The target is a DUF3168 domain-containing protein from Micromonospora.

Target sequence: MFTLVSPAVLDDWKRLAARVRDTLAEAGLPVATENEPDYFAGVTVDVDPGDDEAGGVFVLWRPHRRLGNAVAESVTEQRIDDPVLRHFGAIAEAMRQAAWSILDSAGFTVADPNTDYRPLQLQVLAGPPE

Starting nanobody binder, numbered sequentially: QVQLQESGGGLVQPGGSLRLSCAASGSTFSTNIVGWYRQVPGKERELVATIYLANITNFADSARGRFTISRGNAKNTVYLQMNNLKPEDTAVYYCWSLDLRGKTSDTWGQGTQVTVSS

A model of the two together, with the target as the first chain:
């Protein structure tokens, strides 16, 4: 993953990402701004500029650090039956489904990523006509 | 059913480096939590590192600062990069995957030996 798409394609993807952020924020979700480089609890829209199957516009969700720390503790202590793990899994799936439904209703073309690299994420292929 | 295969173990001198690989077959790593545990004979397995979502990582104190964990794109692979190895890092290293969909269930690899010796 070292070859990049053309500047024109990358600009298109950045514009698409901005529209996705606006739509999800309008729906009331916490959404990271484009210049949020650190951990953000909520929705992040990522643009991967690669010209391979990993490239595109993606939506991902991260938990509040308190939940993330609880998950890490349970795993460290091998408590795989800890309810917090099922709770985290359920929340992650619910947030993925919510983002999908919101974007679909707004006319975006949404798909599962064509890669195992992006667990529980969405790919946005296109937006509605403006 | 996920099957996990480790590779990259071996003999290395103190201060050296190794990169372990874990490859999944039969299913994907796109689900949930993946990590590495290690076991010294006669002792319990202990966590080394985990990764979940795209890049949320967790490390045992003994590994923090010396080891890194990462995903391989499109190859169903997770790597453990181990730097500045010490004799106490000698152990069998196991890849481990925890599926959080529905009832939680885990899968273990067969293990790869890491020996750090002068």
């Amino acid at each position: 993953m070292f070859t990049l798409v053309s500047p024109a394609v990358l600009d298109d993807w950045k514009r698409l990402a901005a529209r996705v952020r606006d739509t999800l924020a309008e729906a009331g979700l916490p959404v990271a701004t484009e210049n949020e480089p650190d951990y953000f609890a909520g929705v992040t829209v990522d643009v991967d500029p690669g010209d391979d199957e990993a490239g595109g516009v993606f939506v991902l969700w991260r938990p509040h650090r308190r939940l993330g720390n609880a998950v890490a503790e349970s795993v460290t202590e091998q408590r795989i039956d800890d309810p917090v793990l099922r709770h985290f899994g359920a929340i992650a799936e619910a947030m993925r489904q919510a983002a999908w439904s919101i974007l679909d209703s707004a006319g975006f073309t949404v798909a599962d990523p064509n890669t195992d690299y992006r667990p529980l994420q969405l790919q946005v292929l296109a937006g509605p006509p403006e | 059913q996920v099957q996990l295969q480790e590779s990259g173990g071996g003999l290395v001198q103190p201060g050296g480096s190794l990169r372990l690989s874990c490859a999944a077959s039969g299913s994907t790593f796109s689900t949930n939590i993946v990590g590495w545990y290690r076991q010294v004979p006669g002792k319990e397995r202990e966590l080394v590192a985990t990764i979940y979502l795209a890049n949320i990582t967790n490390f045992a104190d003994s590994a923090r600062g010396r080891f890194t964990i990462s995903r391989g794109n499109a190859k169903n692979t997770v790597y453990l990069q181990m730097n500045n190895l010490k004799p106490e890092d000698t152990a069998v290293y196991y890849c481990w995957s925890l599926d959080l969909r529905g009832k939680t269930s885990d899968t273990w690899g067969q293990g790869t030996q890491v020996t750090v010796s002068s």

All structures and binding outcomes here are computed predictions, not measurements.

## Position 54

What does p.Ala54Gly do in the binder's CDR2, where alanine just grazes target Gln121?

The mutant scores level with the starting design, which remains the baseline. Glycine only brushes target Leu60 and Gln121, so the methyl group probably contributes little.

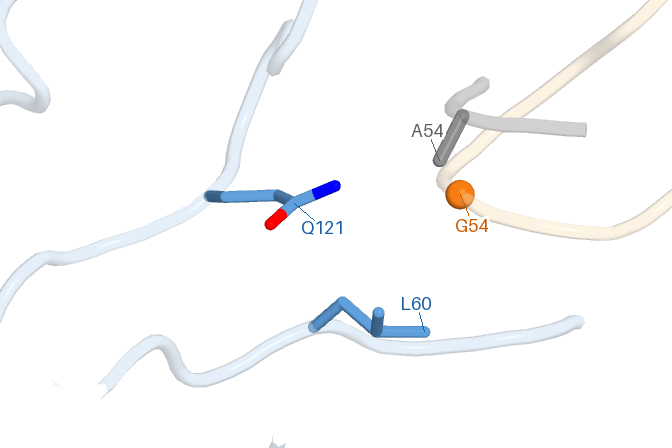
The p.Ala54Gly site beside target Leu60 and Gln121, with the old residue gray, the new one orange and the target's residues blue. Here and below, any dashes link polar atoms that lie close in one sampled model; the text follows the consensus of the predictions, so the two can differ.

## Positions 28 and 30

In CDR1, binder Thr28 rests on target Asp116, while Ser30 skims Asp116, Pro119 and Leu120. How does p.Thr28Gly with p.Ser30Asn fare?

The pair is computed to be neutral and is dropped. Gly28 has no lasting contact, Asn30 grazes target Leu120, and binder Trp96 gains target Gln78. Neither original side chain seems essential in this pose.

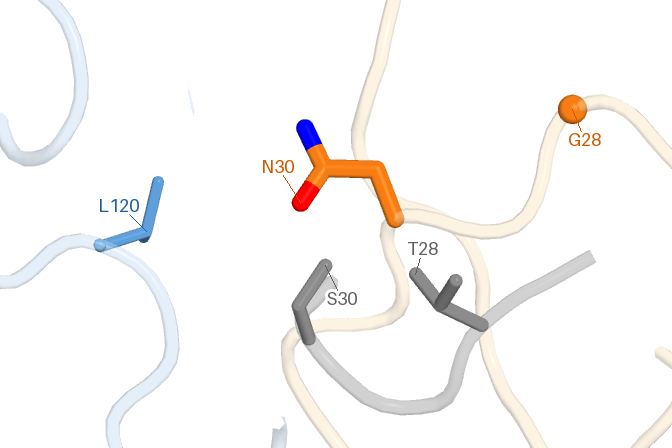
Substitutions p.Thr28Gly and p.Ser30Asn near target Leu120, with the old binder overlaid on the new pose.

## Position 104

Binder Thr104, in CDR3, hydrogen-bonds to the backbone of target Ile80. What follows from p.Thr104Trp?

This mutant ranks lower than the baseline. Tryptophan lies against target Leu85 and Arg86, and gains elsewhere include a salt bridge from binder Arg101 to target Glu93. These apparently cannot compensate for losing threonine's hydrogen bond.

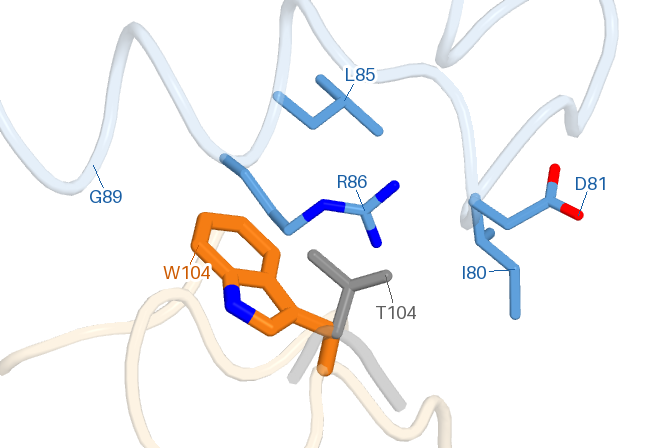
The p.Thr104Trp site with target Ile80, Leu85 and Arg86.

## Position 55

What happens with p.Asn55Asp in the binder's CDR2, where asparagine makes faint contact with target Arg62?

The substitution is computed to be favorable and enters the baseline. Aspartate forms a salt bridge with Arg62, and binder Ile56 gains target Pro63. Adding a complementary charge with almost no change in size is the likely benefit.

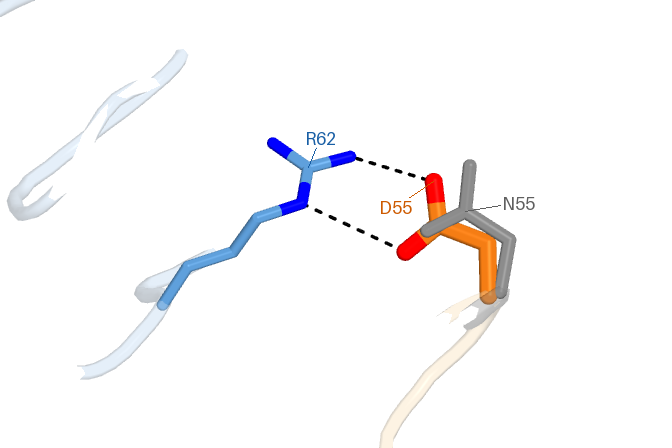
The p.Asn55Asp site beside target Arg62.

## Position 100

Binder Leu100, in CDR3, sits against target Leu85, Phe88 and Gly89. How does p.Leu100Thr compare?

It scores far below the baseline. Threonine touches target Ile80 instead, and binder Tyr52 loses its hydrogen bond to the backbone of target Gly68. In this background, the smaller, polar residue seems to cover the hydrophobic helix face poorly.

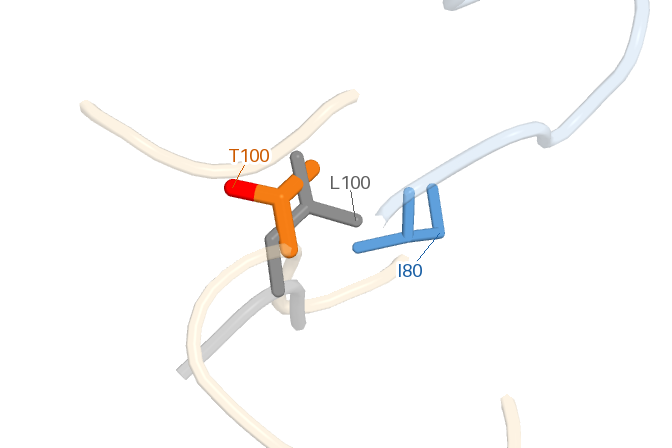
Substitution p.Leu100Thr near target Ile80, with the old binder overlaid on the new pose.

## Positions 33 and 98

Binder Ile33 in CDR1 contacts target Val75, and binder Leu98 in CDR3 contacts target Ile80. What comes of p.Ile33Leu with p.Leu98Ile?

The pair is computed to be unfavorable. Both keep their partners, but binder Leu100 loses target Gly89. Side-chain branching may matter, though neither substitution can be blamed individually.

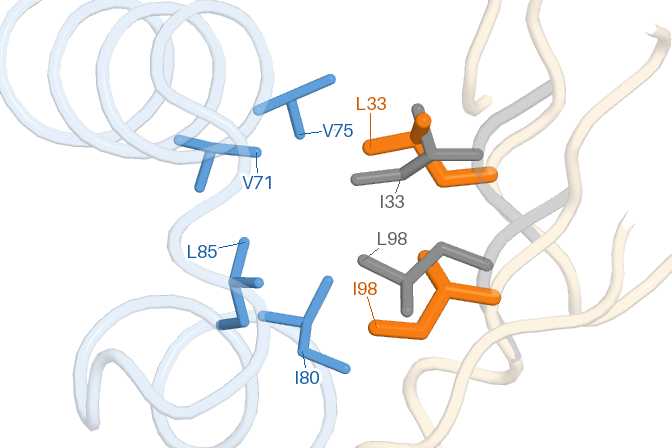
Substitutions p.Ile33Leu and p.Leu98Ile with target Val71, Val75, Ile80 and Leu85.

## Position 31

Binder Thr31, in CDR1, leans on target Leu120. What is the effect of p.Thr31Ile?

The ranking is essentially unchanged, so threonine stays. Isoleucine also meets Leu120, while binder Ser30 loses target Pro119. Extra hydrophobicity appears to bring no net gain here.

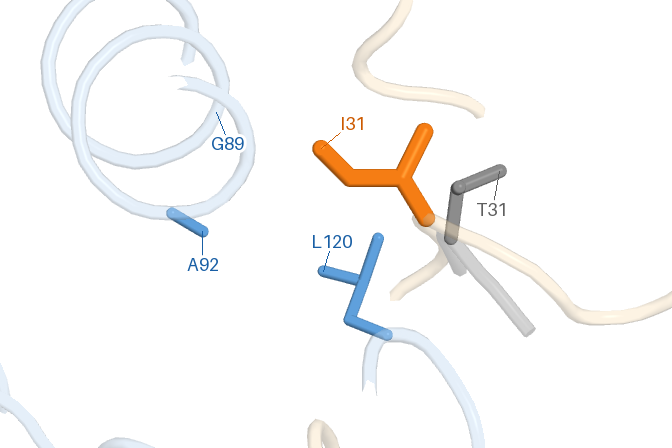
The p.Thr31Ile site with target Gly89, Ala92 and Leu120.

## Position 50

How does p.Thr50Trp fare in the binder's CDR2, where threonine scarcely reaches target Val75?

The mutant scores below the baseline. Tryptophan covers target Val71, Ala72 and Val75, but binder Tyr52 loses its hydrogen bond, and binder Ser30 and Ile56 release target Pro119 and Tyr39, respectively. The bulky ring may displace its neighbors.

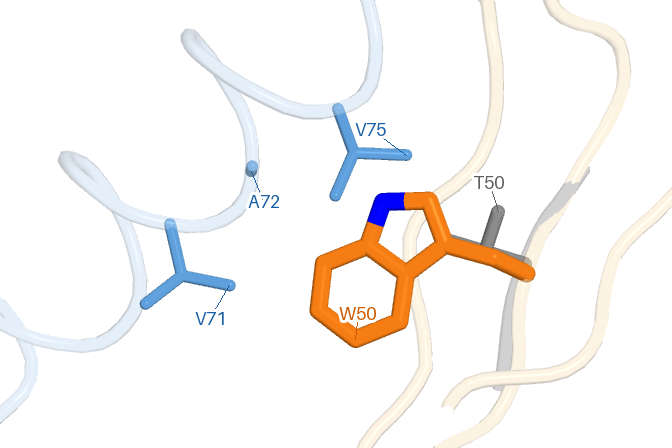
The p.Thr50Trp site with target Val71, Ala72 and Val75.

## Position 96

Binder Trp96, in CDR3, presses against target Val75. What does p.Trp96Tyr do?

It ranks far lower. The complex cannot be modelled reliably, so no new contacts are available to explain the result. Possibly the smaller, more polar ring cannot replace tryptophan's broad surface.

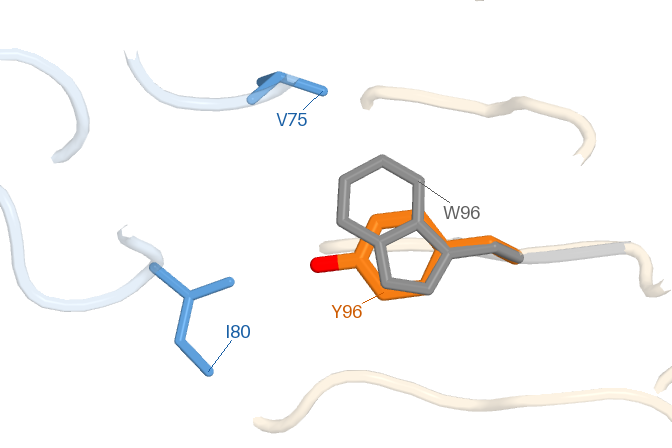
Substitution p.Trp96Tyr near target Val75 and Ile80, with the mutant overlaid on the earlier design's pose.

## Positions 52 and 100

In CDR2, binder Tyr52 hydrogen-bonds to target Gly68's backbone and touches Val71 and Phe88, while binder Leu100 contacts target Leu85, Phe88 and Gly89. What happens when p.Tyr52Ile accompanies p.Leu100Thr?

The mutant ranks higher, and both substitutions join Asp55 in the baseline. Ile52 fits against target Val71, Ala72 and Phe88, and Thr100 against target Leu85. Binder Thr50 gains target Val75 and binder Asn73 gains target Tyr117, while binder Ile56 loses target Arg62.

Since p.Leu100Thr alone is computed to be strongly unfavorable, Ile52 makes the difference when Thr100 is present, perhaps by seating more snugly on the helices. Its effect alongside Leu100 is untested.

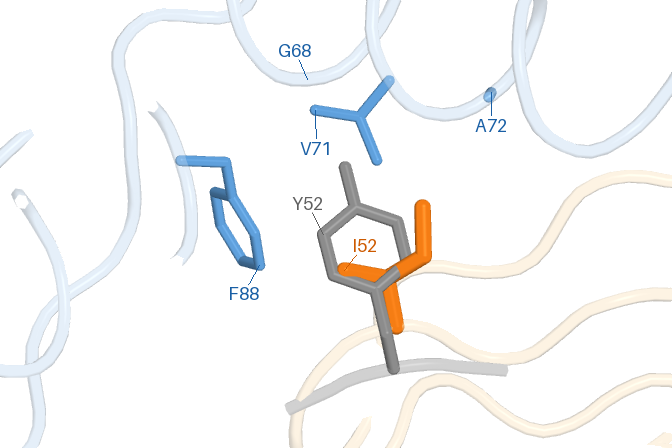
The p.Tyr52Ile site with target Gly68, Val71, Ala72 and Phe88.

## Positions 98 and 100

Binder Leu98 touches target Ile80 and shares target Leu85 with binder Thr100. How does p.Leu98Asp with p.Thr100Pro compare?

The combination is computed to be strongly unfavorable. Neither new residue holds a stable contact, and despite some gains elsewhere, binder Thr104 loses its hydrogen bond. Charge probably suits this nonpolar patch poorly, and proline may distort CDR3, but their effects cannot be separated.

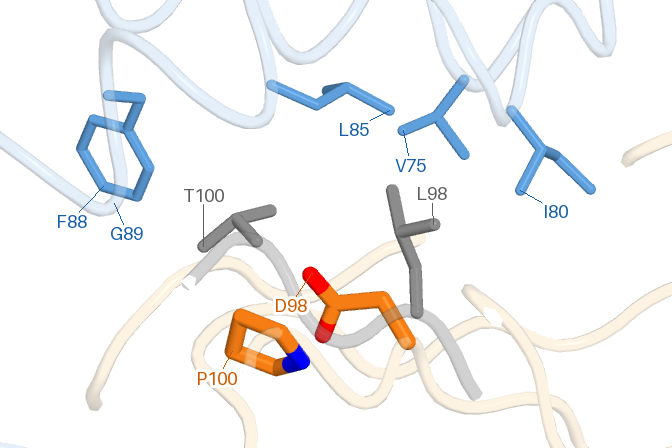
Substitutions p.Leu98Asp and p.Thr100Pro with target Ile80, Leu85 and Phe88.

## Position 54 again

Binder Ala54 now lightly brushes target Tyr117, Pro119 and Gln121. What follows from p.Ala54Ile?

The mutant ranks lower. Isoleucine makes only glancing contacts, while losses include binder Thr50's contact with target Val75 and a hydrogen bond between binder Asn76 and target Asp116. The added bulk may nudge the interface without supplying useful packing.

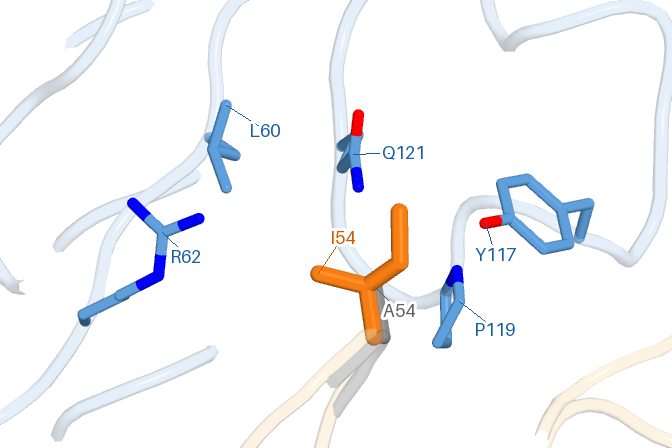
The p.Ala54Ile site with target Leu60, Arg62, Pro119 and Gln121.

## Position 58

What does p.Asn58Gly do in the binder's CDR2, where asparagine rests on target Ala72?

It scores above the baseline and is carried forward. Glycine only skims target Ala72 and Thr76, but the pose shifts. Binder Thr28 now touches target Leu120 and hydrogen-bonds to its backbone, and binder Phe29 meets target Glu93. In exchange, binder Thr31 releases Leu120, while binder Ile33 loses its packing and Tyr37 its hydrogen bond with target Val75. Removing the side chain plausibly lets the nanobody settle differently.

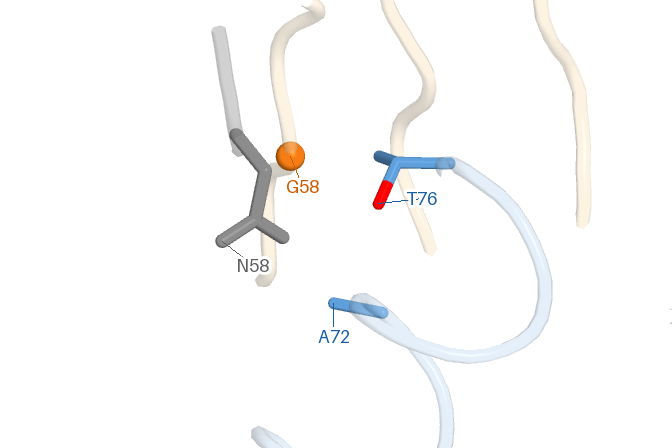
The p.Asn58Gly site beside target Ala72 and Thr76.

## Position 50 again

Binder Thr50 now sits against target Val75. How does p.Thr50Ile fare?

This mutant scores far below the baseline. Isoleucine reaches target Ala72 and Val75, yet binder Thr28 and Phe29 lose their new contacts. As with tryptophan, more local packing seems to cost fit elsewhere.

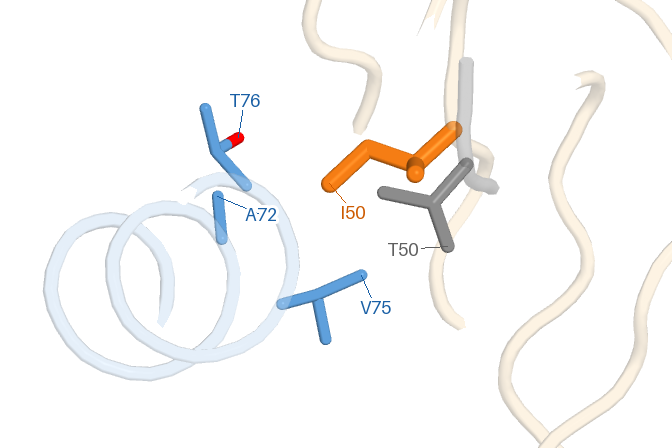
The p.Thr50Ile site with target Ala72, Val75 and Thr76.

## Position 56

Binder Ile56, in CDR2, contacts target Tyr39, Pro63 and Gly68. What comes of p.Ile56Val?

The substitution is computed to be highly unfavorable. Valine keeps Tyr39 and Gly68 but misses Pro63, and the same binder Thr28 and Phe29 contacts disappear. Isoleucine's extra carbon may help brace the whole pose.

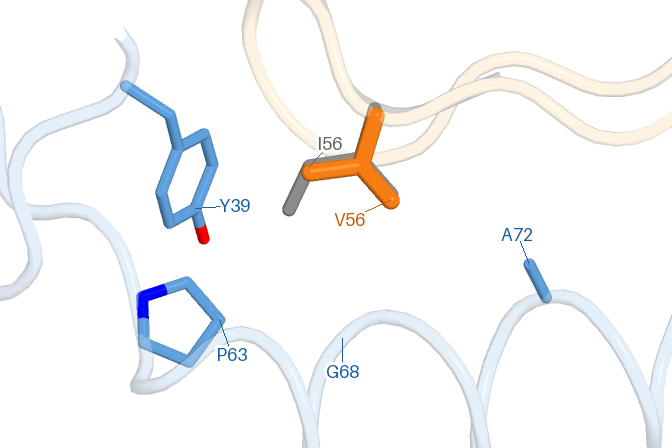
The p.Ile56Val site with target Tyr39, Pro63 and Gly68.

## Position 96 again

Binder Trp96 now spans target Val75 and Ile80. What is the effect of p.Trp96Ile?

The mutant ranks much lower. Isoleucine has no persistent target contact. Although a few contacts form elsewhere, binder Thr28 and Phe29 again release target Leu120 and Glu93. Together with the tyrosine result, this suggests that tryptophan's size and reach matter.

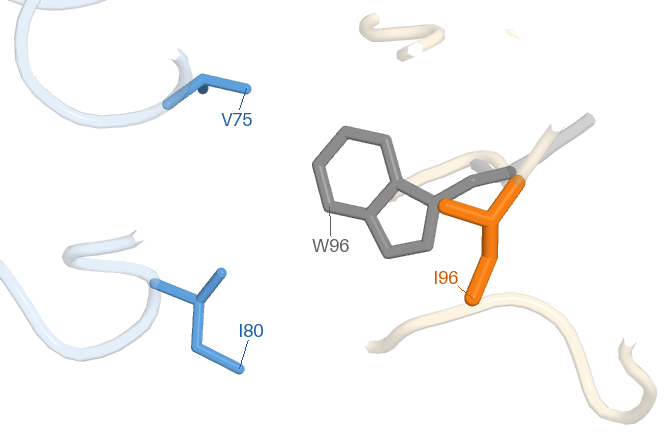
The p.Trp96Ile site beside target Val75 and Ile80.

## What the predictions favor

The best design carries p.Tyr52Ile, p.Asn55Asp, p.Asn58Gly and p.Leu100Thr. It ranks far higher than the start, with a confidently predicted interface.

Final sequence: QVQLQESGGGLVQPGGSLRLSCAASGSTFSTNIVGWYRQVPGKERELVATIILADITGFADSARGRFTISRGNAKNTVYLQMNNLKPEDTAVYYCWSLDTRGKTSDTWGQGTQVTVSS

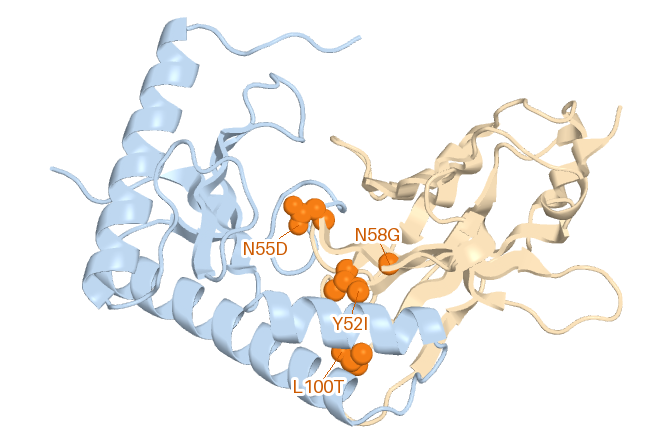
The final complex, with the target pale blue, the binder pale orange and side chains that differ from the start as orange spheres.

The predictions favor closely fitted hydrophobic cover for target Val71, Ala72, Val75, Ile80 and Phe88, supplied by binder Ile33, Ile52, Leu53, Trp96 and Leu98. Binder Thr100 meets target Leu85, but is favored only in combination with Ile52.

Around that core, they favor an acidic residue at binder position 55 facing target Arg62, isoleucine at 56 reaching target Pro63, and threonine at 104 hydrogen-bonding to target Ile80's backbone. Small residues suit binder positions 50, 54 and 58, with Gly58 accompanying a pose that sets Thr28 and Phe29 against target Leu120 and Glu93.

In the binder, the predictions discourage adding bulk at 50, 54 or 104, shrinking Ile56 or Trp96, and pairing Asp98 with Pro100. Extra local contacts alone do not ensure better predicted binding, so each substitution is best judged across the whole interface.